Scientist: The target is ADP-ribose pyrophosphatase YjhB, of the NUDIX family, from Piscibacillus halophilus.

Target sequence: MHIRNSIKAIIIQNHHILLTKNNDGHEFYLCPGGGQDFAESFHETLKRECLEEAGAKVDAGELLFVREYIEDRDGKPGQHAVECYFHCHLLDSQLLEPTEPDKYQVDVEWVPFERLELIHMYPTKLKDYLLQYIKGEPSPVYLGNIN

Starting minibinder: DKEKIDELISQLEEYKKNPKKGSLRAFMKVLYEIYLIVEKNATDKEKEESDKASDKAVKYFENNPEKFKKALDILIKILEEIKKRQ

Predicted structure:
Amino acid sequence: MHIRNSIKAIIIQNHHILLTKNNDGHEFYLCPGGGQDFAESFHETLKRECLEEAGAKVDAGELLFVREYIEDRDGKPGQHAVECYFHCHLLDSQLLEPTEPDKYQVDVEWVPFERLELIHMYPTKLKDYLLQYIKGEPSPVYLGNIN
Amino acid sequence: DKEKIDELISQLEEYKKNPKKGSLRAFMKVLYEIYLIVEKNATDKEKEESDKASDKAVKYFENNPEKFKKALDILIKILEEIKKRQ
Repeated sequence: MHIRNSIKAIIIQNHHILLTKNNDGHEFYLCPGGGQDFAESFHETLKRECLEEAGAKVDAGELLFVREYIEDRDGKPGQHAVECYFHCHLLDSQLLEPTEPDKYQVDVEWVPFERLELIHMYPTKLKDYLLQYIKGEPSPVYLGNIN
Repeated sequence: DKEKIDELISQLEEYKKNPKKGSLRAFMKVLYEIYLIVEKNATDKEKEESDKASDKAVKYFENNPEKFKKALDILIKILEEIKKRQ
């Protein structure tokens, strides 16, 4: 079993945040991004995953958050990931067609700030930290094992 | 409130003068306060221009002082127009 690095993008334009819309029996939203490939830097992972999942060409900015995801499957070993969230800047405001949407991904959506409190995100507490960031309020970088 | 608008304009003028003065997160707080004023008081055209200028200000905060200053001038102009109507 391996600890995986997952690199996620926070992309903001026109007071909207770019999220993937997913459905596995219920609707949930994720920041675009995914697993780091062998021999990739974090910035290379961000550029590849944003283009693949959201059709978004980005440059990586500031590292905003690091969280752990440590899954407990009723006493069995589950998934274990370190997730790094970067502020990213769109290079082109027009999105391309996604080429590699995730298994449960049904759409790529610009979510306005006023809707952010109303949607379901994973990790669940991430939207509170996103709202703090958007407002320029202080927050920790290391979030711990949150879900 | 005219006093809050004057305070925000003053902060933007200080960032124009000294772009590396603060962190991006501190600057995001100024932008969020502007966003609240613009959402409440601005025309649809002003909101659209404010959104674009805010995005450019964040994008160029670290790496293009000329474009950063131009974005702040747009925000200042919008705040001044809102102030006239207060």

All structures and outcomes here are computed, and none has been measured.

What do the binder replacements L24A, K29N and D51P do in the first round?

Colleague: The modelled interface deteriorates sharply, and no reliable pose remains. In the starting binder, L24 grazes target E62 and Y133, K29 rests on target G136, and D51 touches target N14 and hydrogen-bonds to H15. Proline may disrupt helix 3, but its effect is not isolated.

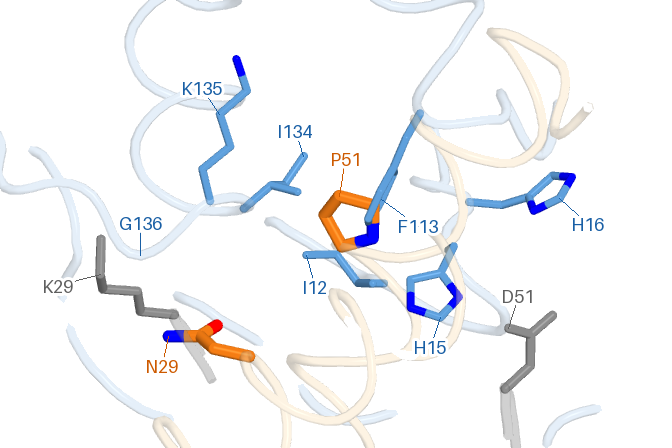
D51P and K29N overlaid on the earlier pose near target H15 and G136, with old side chains gray, new ones orange and target residues blue. Only one of the repeated predictions is pictured each time, with dashes for its possible hydrogen bonds; a bond that most other predictions lack is treated as absent in the text.

Scientist: What about K29D, Y35F and D55A?

Colleague: They are predicted to impair binding severely, leaving the binder's placement uncertain. They reverse the charge beside target G136, remove a hydroxyl near target H15, and trim the side chain that meets target Q13 and the N14 backbone. Any could contribute.

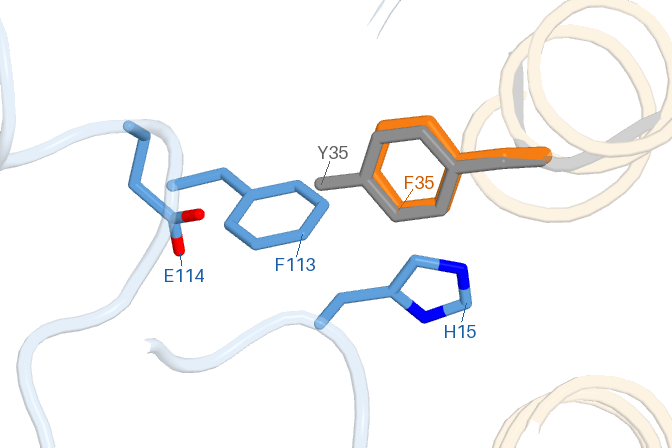
Y35F overlaid on the earlier pose, beside target H15, F113 and E114.

Scientist: And D51Q alone?

Colleague: The modelled interface deteriorates greatly, with no trustworthy pose. Glutamine is longer than aspartate and uncharged, so it may fit poorly where helix 3 meets the target's N14 and H15 loop.

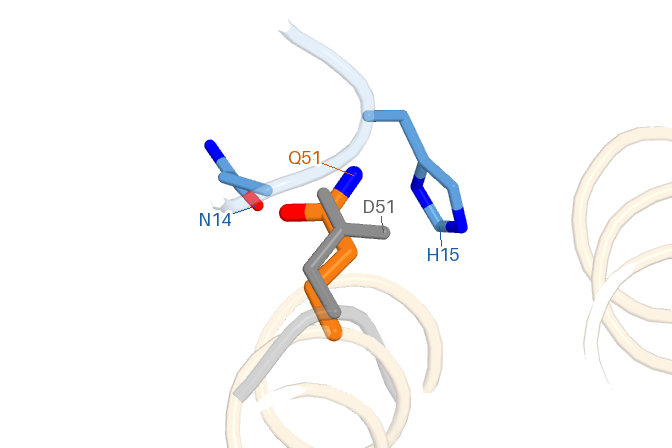
D51Q beside target N14 and H15.

Scientist: How does Y35F fare by itself?

Colleague: It is predicted to impair binding heavily, and again no dependable pose emerges. Y35, in helix 2, lies against target H15. Phenylalanine keeps the ring, which suggests the hydroxyl matters, although the starting contacts don't show why.

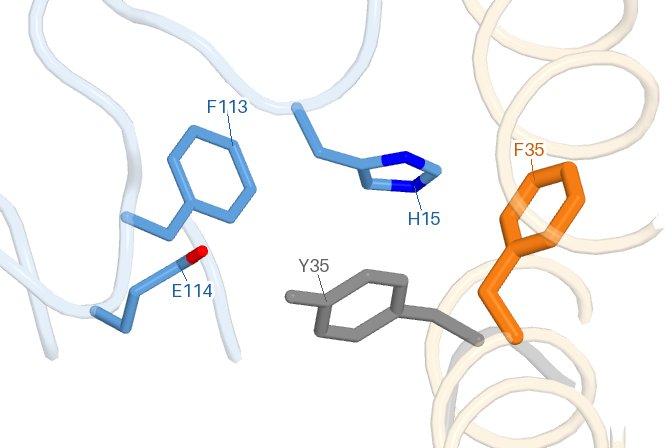
Y35F superimposed on the earlier pose near target H15, F113 and E114.

Scientist: What happens with D55N?

Colleague: The modelled interface holds about level. Like aspartate, this helix 3 asparagine packs against target Q13 and hydrogen-bonds to the N14 backbone, and it also bonds to N14's side chain. The negative charge seems dispensable. We keep the starting design.

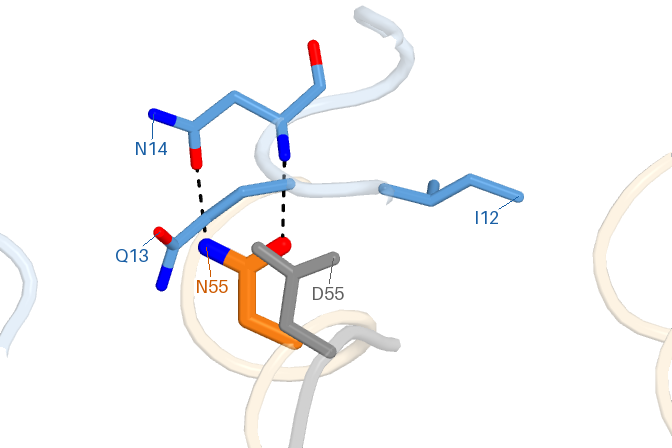
D55N beside target I12, Q13 and N14.

Scientist: Next come R25L, Y32F and K59Y.

Colleague: Predicted binding is greatly impaired, and the pose becomes unreliable. Binder R25 lay against target Y133 and G136, hydrogen-bonding to S139 and the E137 backbone, which leucine's side chain cannot do. Binder Y32 covered target I134 and K135, while K59 only brushed target H89 and L90. The three effects can't be separated here.

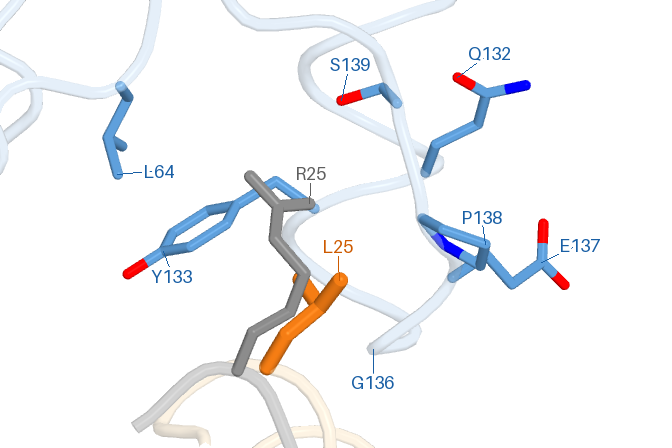
R25L near target Y133, G136, E137 and S139.

Scientist: And K59Y on its own?

Colleague: The modelled interface improves greatly. Where the helix 3 lysine made only glancing contact, tyrosine packs against target H89, plausibly because its flat ring offers the histidine a broader surface. This becomes the best design so far, and suggests the previous round's loss came from R25L, Y32F or both.

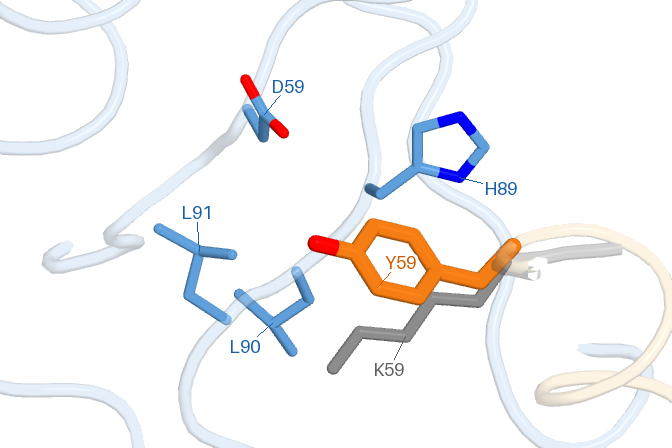
K59Y near target D59, H89, L90 and L91.

Scientist: Building on that, what do R25V, K29D and D55E do?

Colleague: They are predicted to impair binding severely, with no convincing placement. Valine cannot supply the arginine's hydrogen bonds, aspartate puts a negative charge by target G136, and glutamate lengthens the side chain facing target Q13 and N14. No single cause is established.

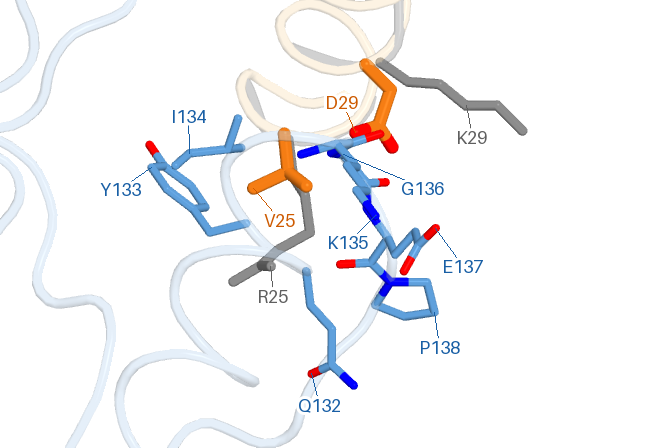
R25V and K29D overlaid on the earlier pose near target Y133, G136 and E137.

Scientist: What about G22V, F27L and D51A?

Colleague: The modelled interface improves, making this the best design so far. Binder positions 22, in a loop, and 27, in helix 2, have no steady target contact before or after. A51 still touches target N14 but gives up the hydrogen bond to H15, so that bond is evidently not essential here. Binder L24 now packs against target H87 and Y133, and M28 gains target I134, while R25 loses G136. Helix 2 may sit slightly differently, but no one replacement can take the credit.

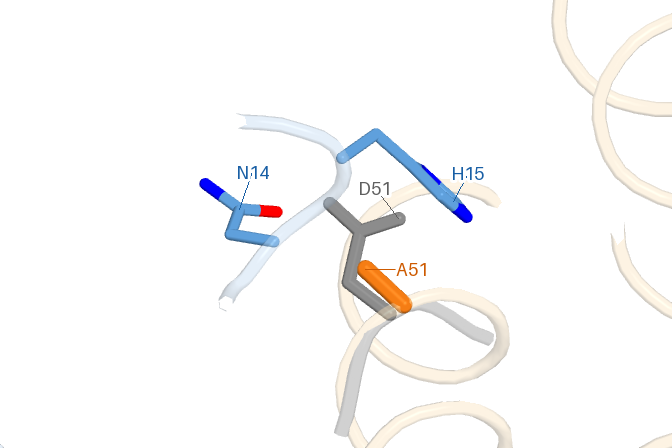
D51A beside target N14 and H15.

Scientist: Does E62Y in the binder change anything?

Colleague: Predicted binding stays much the same. This loop glutamate sits near the target's own E62, so tyrosine removes a possible repulsion, but it finds no lasting contact, and binder L24 loses target H87. It isn't carried forward.

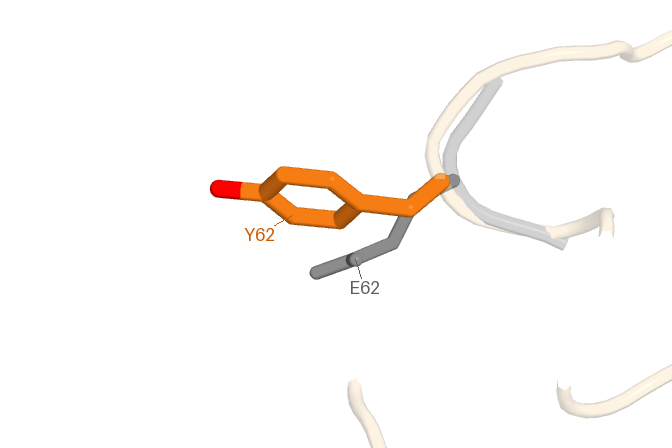
E62Y, with no target residue close enough to be drawn.

Scientist: How about L24F, Y32H and D55Q?

Colleague: The modelled interface deteriorates drastically, and the pose is no longer credible. Phenylalanine may crowd the leucine's place among target E62, H87 and Y133. Histidine offers target I134 and K135 a smaller, more polar ring, and glutamine lengthens the side chain by target Q13 and N14. Their shares are unknown.

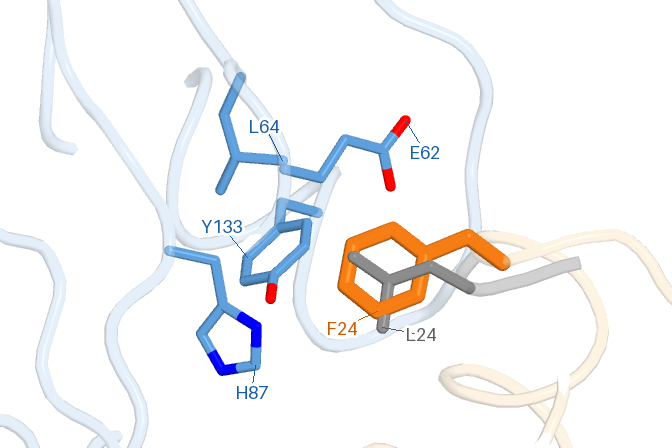
L24F among target E62, L64, H87 and Y133.

Scientist: And L24E, R25S and A51Q?

Colleague: Together they are predicted to impair binding strongly, though a pose survives. Binder E24 hydrogen-bonds to target H87 and Y133, and Q51 touches target N14 and H15. But S25 merely skims target G136, losing the arginine's packing and hydrogen bonds, and binder K29 leaves G136. The new polar contacts apparently don't compensate, and burying a glutamate may carry its own cost.

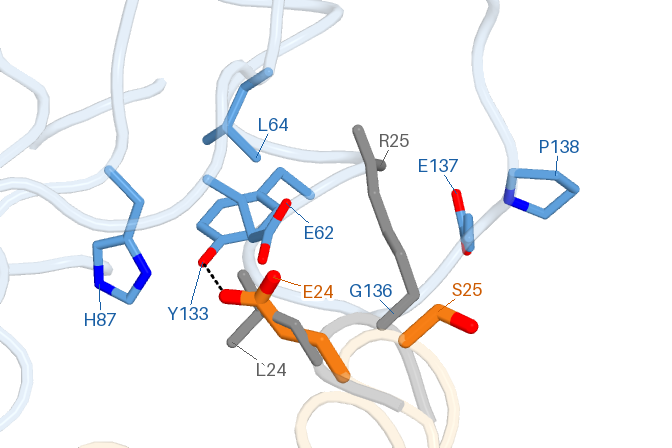
L24E and R25S near target E62, H87, Y133 and G136.

Scientist: What does E81K do?

Colleague: The modelled interface is essentially unchanged. Neither side chain at this helix 4 position steadily touches the target, which probably explains why reversing the charge matters so little. E81 stays.

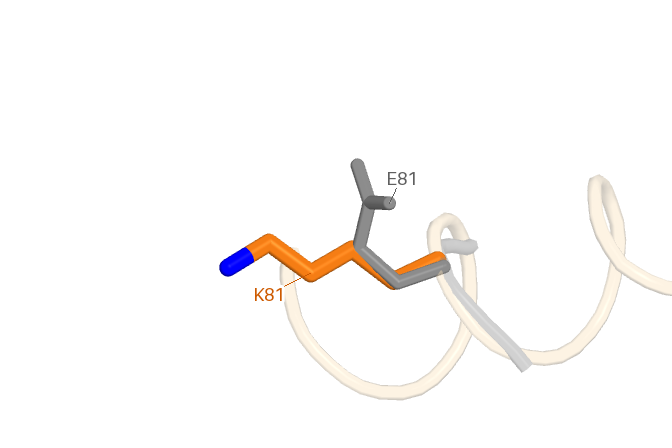
E81K, with no target residue near enough to show.

Scientist: And M28A?

Colleague: Predicted binding is badly impaired. The helix 2 methionine packs against target Y133 and I134, whereas alanine scarcely reaches them or G136. A long nonpolar side chain seems necessary to fill that space.

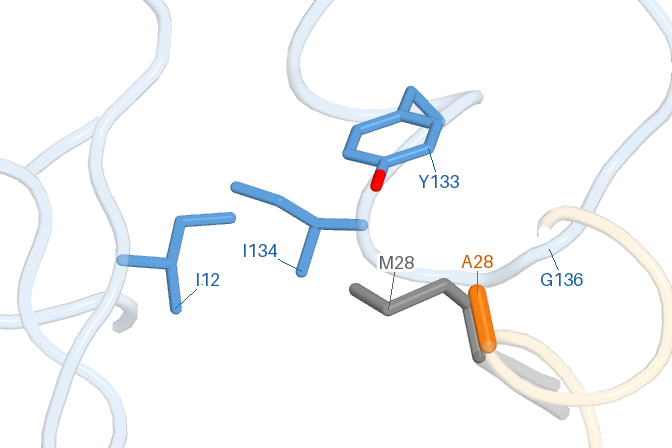
M28A near target I12, Y133, I134 and G136.

Scientist: What comes of S23P, E62Y and I78V?

Colleague: The modelled interface improves, and all three enter the best design so far. None of these positions, two in loops and one in helix 4, steadily touches the target. Yet binder R25 regains target G136 and binder Y59 hydrogen-bonds to target D59, while L24 loses target H87. E62Y alone made little difference, so the other replacements or the combination seem responsible. Proline might stiffen the loop before helix 2, but the contacts don't settle it.

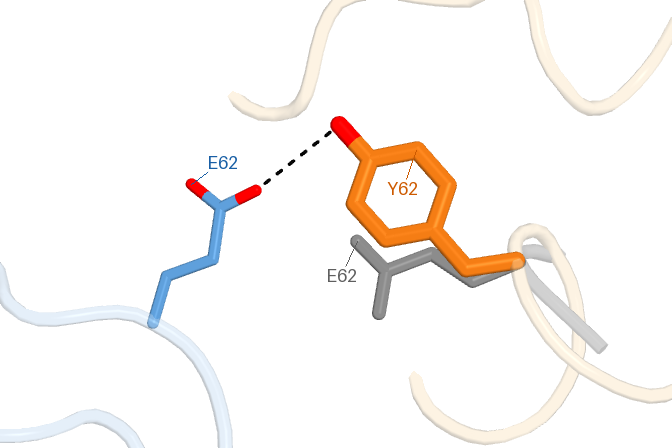
Binder E62Y near the target's E62.

Scientist: Next, L24V, Y35D and D55E?

Colleague: They are predicted to impair binding severely, leaving no reliable pose. Valine shortens the side chain against target E62 and Y133, and glutamate extends the one by Q13 and N14. Binder Y35 by now packs against target H15 and F113 and hydrogen-bonds to E114. Aspartate would lose that ring and could repel E114. The bond also offers a possible reason for the earlier Y35F result.

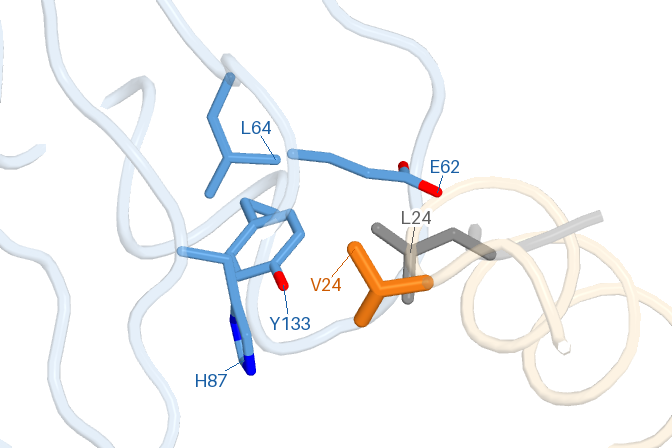
L24V near target E62, L64, H87 and Y133.

Scientist: And D55E alone?

Colleague: The modelled interface stays about level. Glutamate preserves the contact with target Q13 and the bond to the N14 backbone, and binder V58 gains a contact with target H89. This points to the accompanying replacements in both rounds that combined D55E with others. D55 stays.

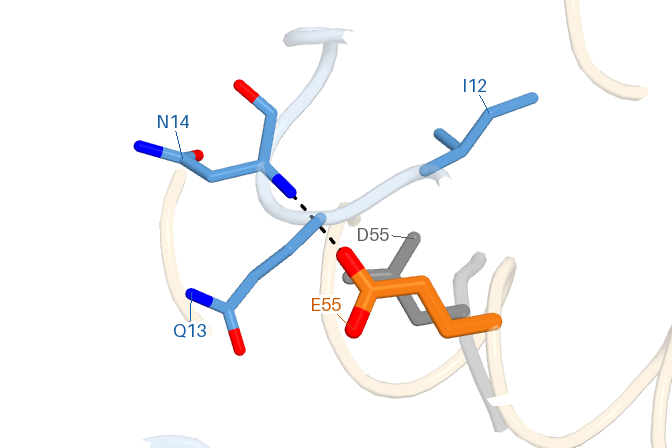
D55E beside target I12, Q13 and N14.

Scientist: Which design is best overall?

Colleague: The one carrying G22V, S23P, F27L, D51A, K59Y, E62Y and I78V. Its modelled interface is confident and greatly improved over the start.

Final sequence: DKEKIDELISQLEEYKKNPKKVPLRALMKVLYEIYLIVEKNATDKEKEESAKASDKAVYYFYNNPEKFKKALDILIKVLEEIKKRQ

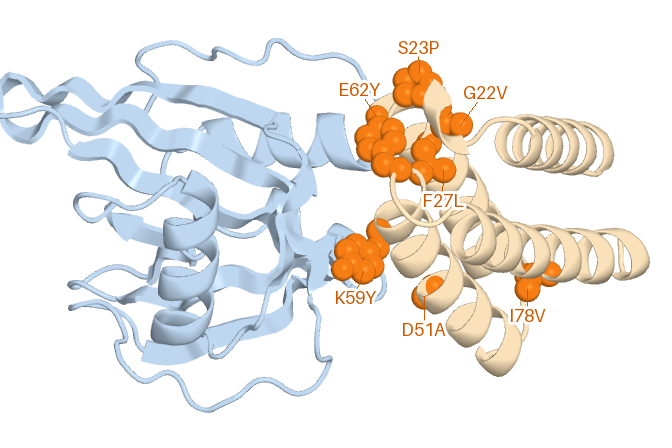
The final complex, with the target pale blue, the binder pale orange and side chains that differ from the start as orange spheres.

Scientist: So what does this target want from a binder?

Colleague: On binder helix 2, the predictions favor a long nonpolar side chain at 28 against target Y133, and tyrosine at 35, with its ring on target H15 and F113 and its hydroxyl toward E114. They also favor keeping L24 by target E62 and Y133, R25 bonding to the target's E137 backbone and S139, K29 on G136, and Y32 over I134 and K135, though those four were only replaced in combinations.

On helix 3, they favor tyrosine at 59 against target H89 and D59, the clearest single gain. Position 55 accepts aspartate, asparagine or glutamate, each bonding to the target's N14 backbone. Position 51 accommodates alanine or aspartate beside target N14.

They argue against shrinking M28, removing Y35's hydroxyl or putting glutamine at 51 and, less certainly, against trading R25 for shorter side chains that cannot make its hydrogen bonds.